Mutating a minibinder against a Burkholderia GAF domain

The binder covers a helical surface on a GAF domain-containing protein from Burkholderia ubonensis. One helix near the target's N-terminus and another near its C-terminus together present a nonpolar patch bordered by histidines and arginines. All structures and outcomes described here are computed, and none comes from a laboratory measurement.

Target sequence: MSTANDWFKHVEDAFQRTVGHRLFTAMRIVASGGEAERIYSNDERAYPLTGRKPMLRDAWYTRVVVEQRSFLARQPDEFRAFYADHEKIVAMGLGSAINVPVIHDGHVLGTINLLDRCHAYAESVLPTCERLAHGAVQAFLSAAAGSGK

Starting design, a minibinder of 71 residues: SREKKEEIKERIRERFPELAPLQPPGFSDLDKDPSAIEEVLILFETFARGFGYSEEAIEELKEMLREYARQ

Modelled complex:
Amino acid sequence: MSTANDWFKHVEDAFQRTVGHRLFTAMRIVASGGEAERIYSNDERAYPLTGRKPMLRDAWYTRVVVEQRSFLARQPDEFRAFYADHEKIVAMGLGSAINVPVIHDGHVLGTINLLDRCHAYAESVLPTCERLAHGAVQAFLSAAAGSGK
Amino acid sequence: SREKKEEIKERIRERFPELAPLQPPGFSDLDKDPSAIEEVLILFETFARGFGYSEEAIEELKEMLREYARQ
């Protein structure tokens, strides 16, 4: 039986072979209190699997969680208002991002997050990202069971 | 046909049990839009290889998915 981490590694490989990324993370939405928890990272030194942070009810939340649509930032100006860590991202040489909602039974379980150099992503890849994110549903459900839901 | 789709799903379920979590969303994507076949093939192939299935088994899986999409 594969662990949630093993399952996420397969999801990451599918994204790497199609869309591409330098940083790949998964954030689970915790139902109590509207928090987010990182449950997968391909760079644990920079983005460890620790801590929960509150989710603001901003335009990003409306788009990704309420409207269940991917968020795309092609350059830092487009994510600066939403990503508290935007300076760290830029310092790492990253400048574009996609946040893909992982949807199950009409609800967003969390997001798959892809980051790469500035202008690496365009609107045209979002349908592919959204379809590939379906492969992550079981990983999110397994992570929720292990962390006290 | 719907009967043929169900037959194919059962064959995949029996032959590739480790891929069970991918199967409902993958088939739903193909039912809604057969052109999603490219992403579905990549996802199933990548997971099957990750679970240690042979290249021969993976090619068989891909053909069953293509057959499904054609129904």

The binder's fourth helix makes most of the starting contacts. Its L43 lies against the target's L132 and G135, while its F47 and F51 meet the target's W7. Binder D33 and E39 form salt bridges with target R131, and binder E45 forms one with target R17. Every mutation below is in the binder, and each variant is built on and compared with the current lead, initially the starting design.

Variant 1. G50Y/F51V is predicted to impair binding severely. In the lead, G50 in the fourth helix only grazes the target's H10, and F51 rests against the target's W7. The variant adds a large ring at one position and removes one from the next. It cannot be placed on the target with confidence, so crowding and lost aromatic contact remain possible explanations only.

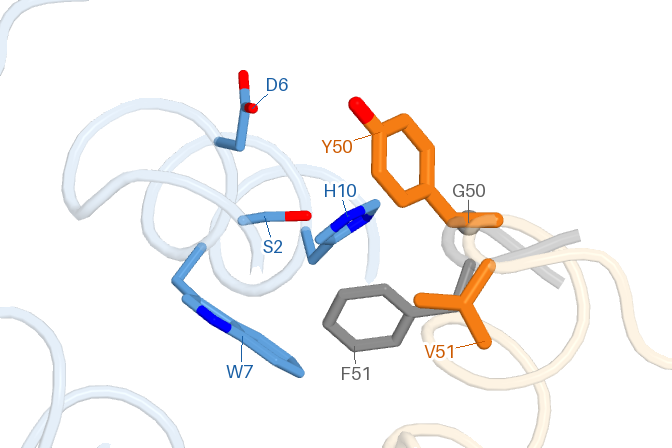
G50Y/F51V near the target's S2, D6, W7 and H10, with old side chains in gray, new ones in orange and target residues in blue. Dashes in these pictures mark polar contacts in a single prediction; the text counts only contacts that most of the models share.

Variant 2. D29H/F51L is strongly disfavored by the calculation. It replaces the third-helix aspartate that hydrogen bonds to the target's H134, along with the ring that meets the target's W7. No reliable complex emerges. Both variants so far remove F51, which suggests that its ring matters, although neither changes it alone.

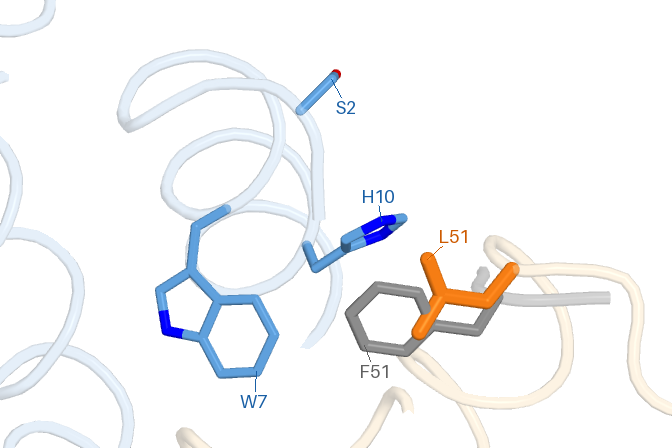
F51L beside the target's S2, W7 and H10.

Variant 3. I42L/T46S is expected to reduce affinity sharply. In the lead's fourth helix, I42 touches the target's T18, while T46 lies against target D13 and A14 and hydrogen bonds to target R17. Both mutations remove branching near the backbone, which could loosen the fit, but the modelled arrangement is too uncertain to confirm this.

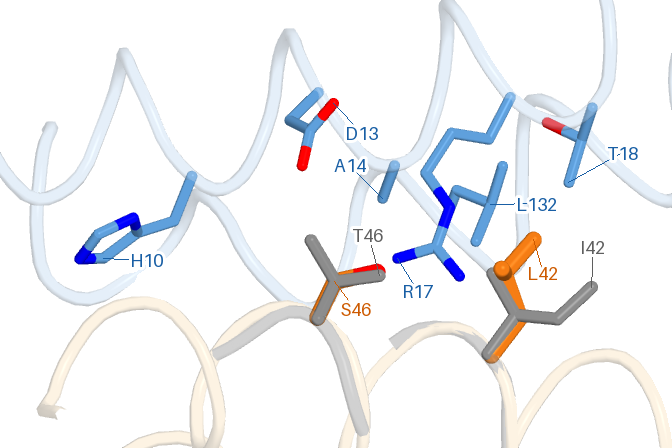
T46S and I42L, with the variant laid onto the earlier design's pose, near the target's D13, A14, R17, T18 and L132.

Variant 4. G50T is predicted to be helpful. Where glycine hardly reached the target's H10, threonine hydrogen bonds to it and fits against target H10, D13 and A14. A small side chain with both a hydroxyl and a methyl group plausibly suits this partly polar spot. The binder also repositions: its I42, T46 and F47 gain contact with target R131, L132 and A14, respectively, while its E39 leaves target T128 and its A36 leaves target R131. G50T is carried forward in the new lead.

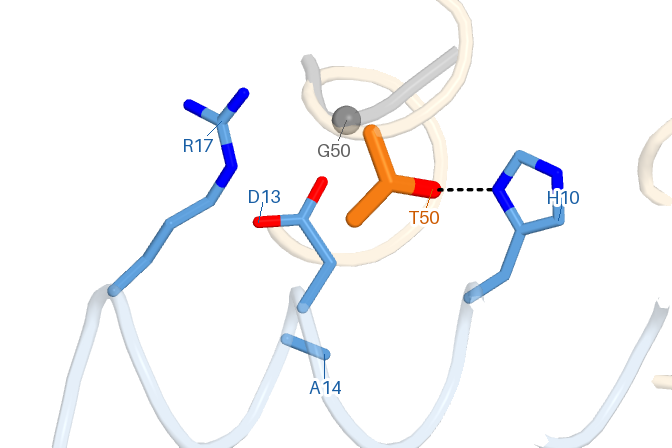
G50T near the target's H10, D13, A14 and R17, with the old binder laid onto the new pose.

Variant 5. G26N is predicted to be harmful. This third-helix glycine has no stable target contact, and asparagine only brushes the target's H134. Meanwhile, the neighboring binder residue P25 loses its contact with that histidine. Glycine may permit a local backbone shape that holds the proline in place.

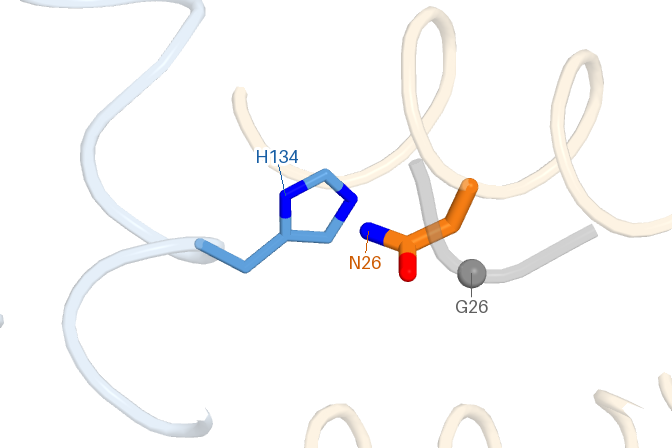
G26N next to the target's H134.

Variant 6. The calculation disfavors E39D. In the current lead, E39 in the fourth helix makes only marginal contact with the target's R131. The shorter aspartate forms a salt bridge with it, hydrogen bonds to target T128 and sits against both, while binder L43 gains contact with target G135. These apparently useful contacts do not explain the outcome.

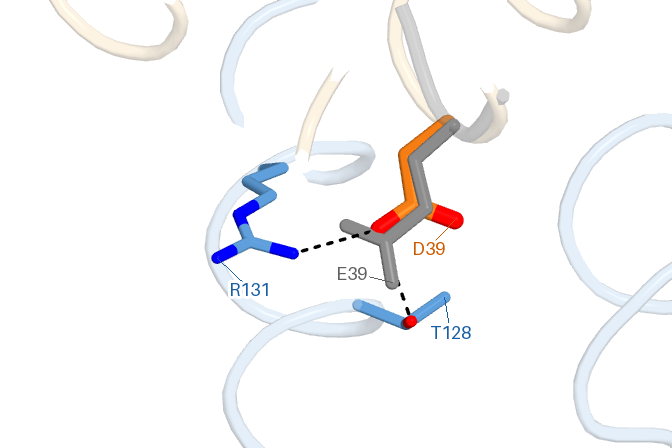
E39D with the target's T128 and R131, the old binder laid onto the new pose.

Variant 7. G26N/T46I is predicted to impair binding. Threonine 46 touches the target's A14 and L132, but isoleucine keeps only L132, and binder T50 loses its hydrogen bond to target H10. Binder P25 again leaves target H134, now for V137. A new salt bridge between binder K32 and target D105 evidently does not compensate. Because G26N is unfavorable alone, this pair says little about isoleucine itself.

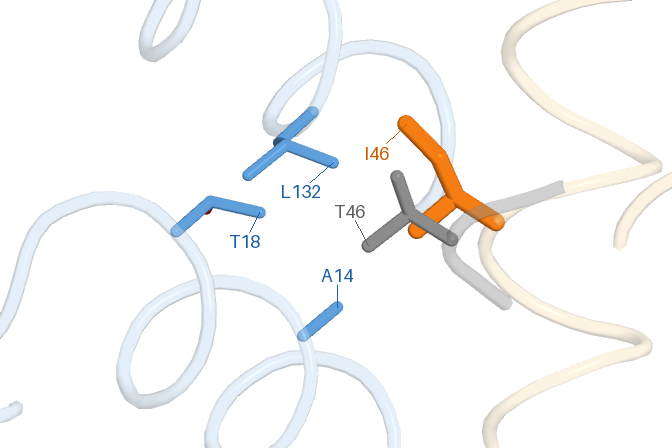
T46I near the target's A14, T18 and L132.

Variant 8. F47Y is expected to reduce affinity. The fourth-helix phenylalanine sits among the target's W7, V11, A14 and G135. Tyrosine keeps these neighbors, adds target L132 and hydrogen bonds to its backbone. Bringing a hydroxyl into nonpolar surroundings can carry a cost, but the contacts themselves give no clear reason for the decline.

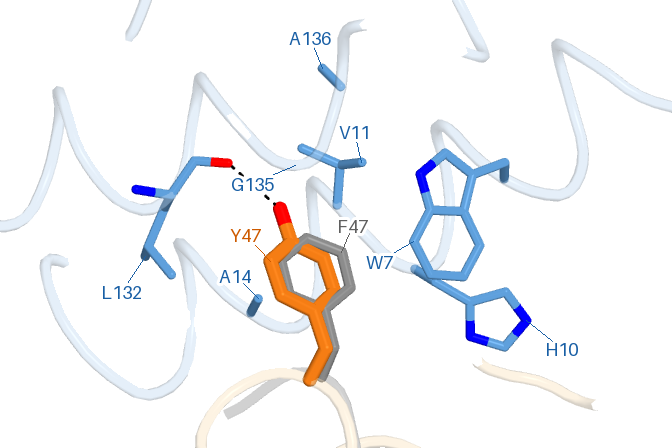
F47Y among the target's W7, V11, A14, L132 and G135.

Variant 9. I42L/F51W is predicted to be harmless, with no clear gain. Leucine touches the target's R131 just as isoleucine does. Tryptophan keeps the phenylalanine's contacts with target W7 and H10 and adds a hydrogen bond to H10. Preserving a nonpolar side chain at 42 and an aromatic one at 51 appears sufficient here, and the lead is unchanged.

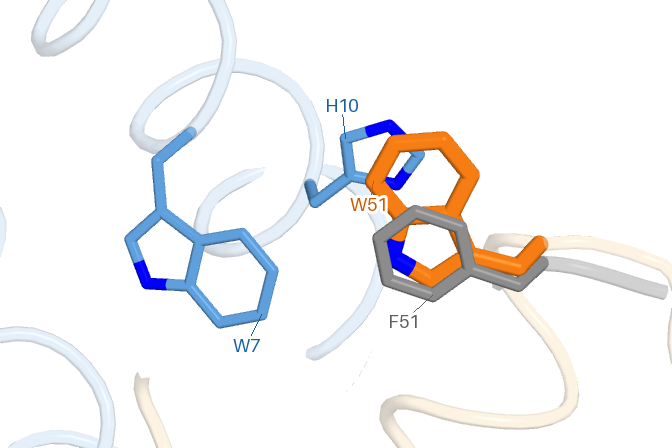
F51W beside the target's W7 and H10.

Variant 10. E39S/F47Y is expected to enhance affinity. Serine hydrogen bonds to the target's R131, which the glutamate scarcely reached, and tyrosine makes the same contacts as in variant 8, including the bond to the backbone of target L132. Since F47Y alone is unfavorable, the gain seems to need the serine, either in its own right or in combination with the tyrosine. Both mutations join G50T in the lead.

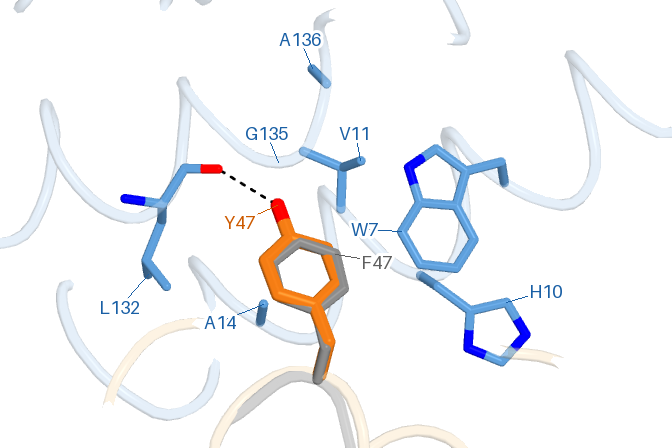
F47Y surrounded by the target's W7, V11, A14, L132 and G135.

Variant 11. S39D/T46I is predicted to improve binding. Aspartate replaces the serine's hydrogen bond to target R131 with a salt bridge and also hydrogen bonds to target T128. At 46, contact moves from the target's A14 and L132 to its W7, H10, V11 and A14, a largely nonpolar site well suited to isoleucine. The binder settles differently, with its D33 and A36 engaging target R131. Its P21 and L22 leave target W7, and L22 also trades target G135 for Q138. Both new residues appeared in unfavorable variants earlier, so their value probably depends on the surrounding sequence, and neither can take sole credit. The pair is kept in the new lead.

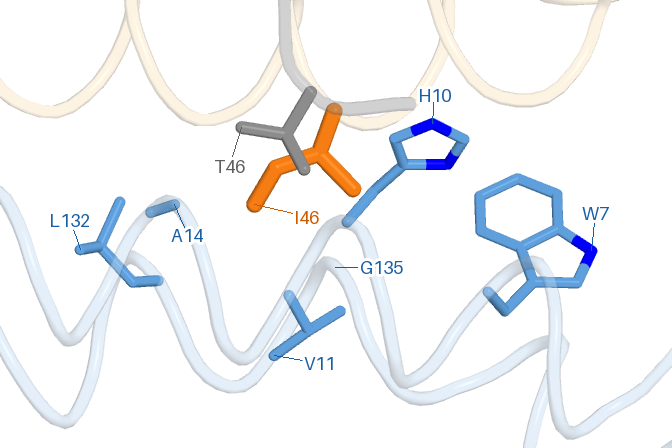
T46I among the target's W7, H10, V11 and A14, with the old binder laid onto the new pose.

Variant 12. D39Y/R49Q is predicted to be very harmful. Tyrosine lies against the target's R131 and H134 but gives up the aspartate's salt bridge and its hydrogen bond to target T128. Farther along the fourth helix, R49 rests on target H10, whereas glutamine only skims target R17. The binder moves, its P21 and L22 return to target W7, and its D33 and A36 lose target R131. The loss of charge pairing around that arginine is a likely contributor, though R49Q may share the blame.

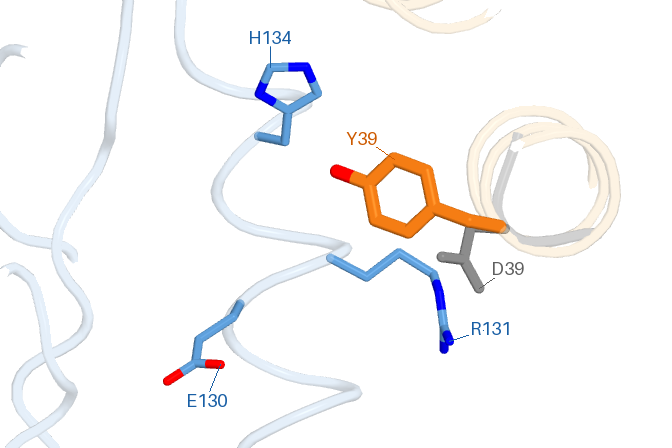
D39Y near the target's E130, R131 and H134, with the old binder laid onto the new pose.

Variant 13. The calculation strongly disfavors A36W/L43T. In the lead's fourth helix, A36 sits against the target's R131 and L43 against its H134. Tryptophan may be too large for the first site, and threonine too short and polar for the second. With no dependable model of the complex, these possibilities cannot be separated.

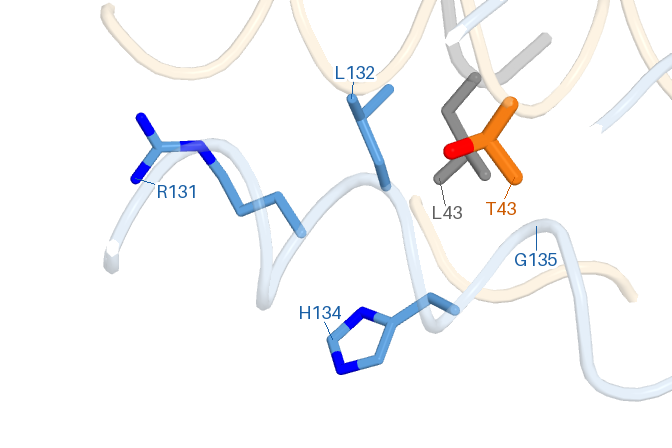
L43T near the target's R131, L132, H134 and G135.

Variant 14. D33G/E45Q is expected to reduce affinity greatly. D33, in the loop before the fourth helix, pairs with the target's R131, and E45, within that helix, pairs with the target's R17. Neither neutral replacement keeps a stable contact. Binder A36 also loses target R131, and binder I46 loses target W7 and H10. The salt bridges may therefore help hold the nonpolar contacts in register.

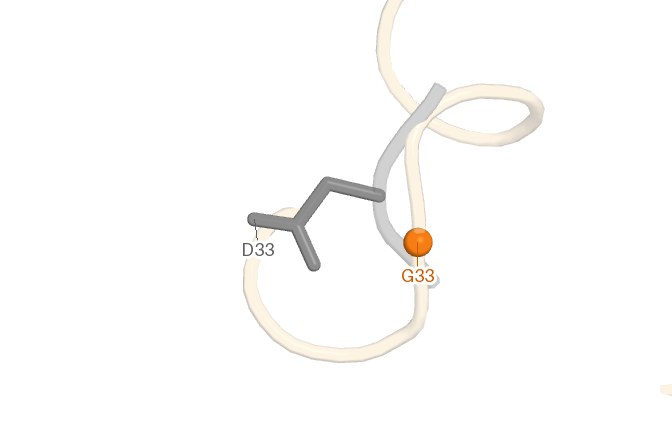
D33G, with the old binder laid onto the new pose and no target residue close enough to be drawn.

Variant 15. D29E/T50I is predicted to impair binding substantially. Position 29 has only faint target contact before and after. T50, however, now hydrogen bonds to the target's H10, makes a backbone hydrogen bond with target S2 and lies against target D6 and W7. Isoleucine, lacking the hydroxyl, touches only target A14, and binder I46 slips from target W7 and H10. The contacts point to position 50 as the likelier cause.

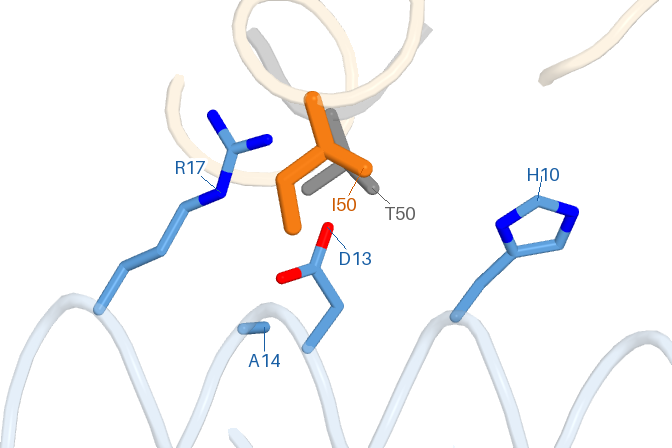
T50I near the target's H10, D13, A14 and R17, with the old binder laid onto the new pose.

Variant 16. L43D/R49L is heavily disfavored by the calculation. It removes the leucine lying against the target's H134 and the arginine lying against its H10, and the resulting complex is unreliable. Placing a charge in the middle of the contact face at 43 could be costly, but that mutation is not tested alone.

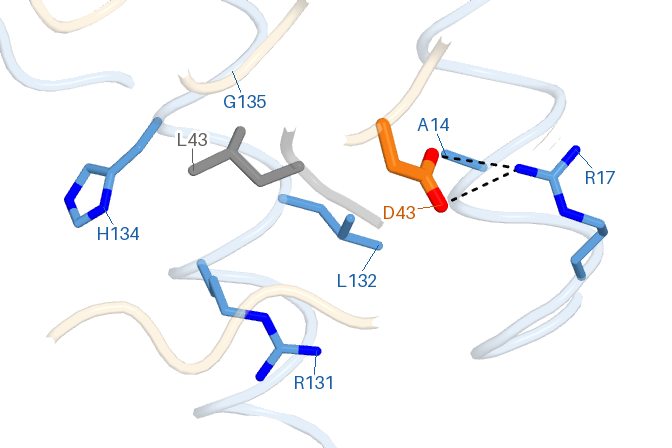
L43D near the target's R17, R131, L132, H134 and G135.

Variant 17. R49T/T50H is expected to weaken binding considerably. Threonine at 49 loses the arginine's contact with the target's H10. Histidine at 50 still hydrogen bonds to target S2 and H10 and touches target W7, but it leaves target D6, and binder I46 comes away from W7. Hydrogen bonding at 50 is apparently not enough, and either the larger ring or the missing arginine may spoil the fit.

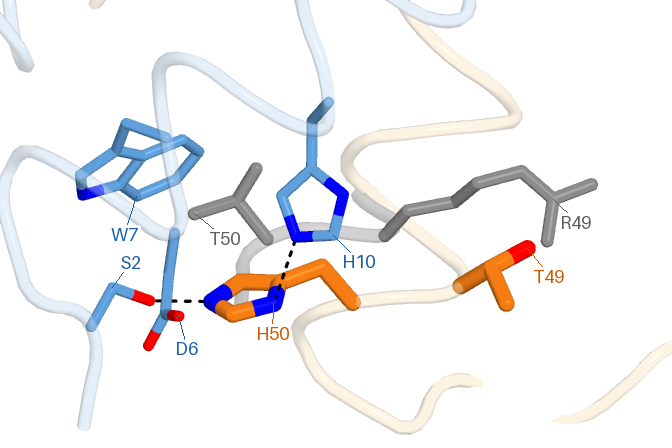
T50H and R49T beside the target's S2, D6, W7 and H10.

Variant 18. L22E/L43F is predicted to be highly harmful. L22, in the second helix, contacts the target's Q138, and L43 contacts its H134. One leucine becomes charged and the other bulkier, and the binder's position can no longer be modelled with confidence. Either change could disturb the interface or the binder's own fold.

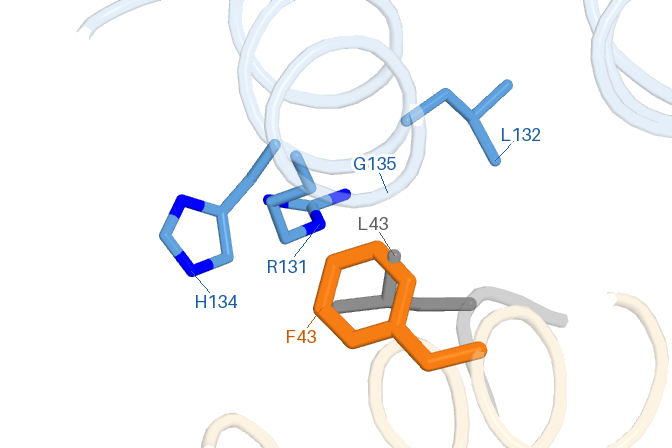
L43F near the target's R131, L132, H134 and G135.

The best design overall is variant 11, which differs from the start by E39D/T46I/F47Y/G50T. It is predicted to bind far better than the starting design, and its interface is modelled with confidence.

Final sequence: SREKKEEIKERIRERFPELAPLQPPGFSDLDKDPSAIEDVLILFEIYARTFGYSEEAIEELKEMLREYARQ

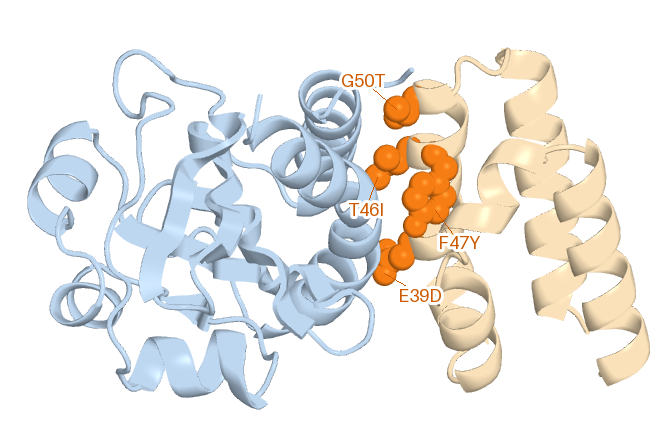
The whole final complex, with the target in pale blue, the binder in pale orange and the side chains that differ from the start as orange spheres.

For this target, the predictions favor a binder helix with a nonpolar face and well-placed acids at its edges. Binder I46 covers the target's W7, H10, V11 and A14, with aromatic residues at 47 and 51 also meeting W7. Binder I42 lies against target A14 and L132, L43 and P25 against target H134, and L22 against target Q138. At 50, the calculation favors threonine, which is compact and can hydrogen bond to target H10. Around this core, binder D33 and D39 pair with target R131, and binder E45 with target R17. The residues at 39, 46 and 47 are best regarded as a set, since each also appears in an unfavorable variant built on an earlier lead.

The predictions argue against asparagine at 26. They also disfavor variants that neutralize the acids at 33 and 45, put tyrosine at 39, remove the ring at 51, enlarge T50, or replace L43 or R49. Those warnings come from paired mutations, so the share of each position is uncertain. An added hydrogen bond or salt bridge does not by itself ensure better predicted binding, and each should be judged together with the fit of the whole helix.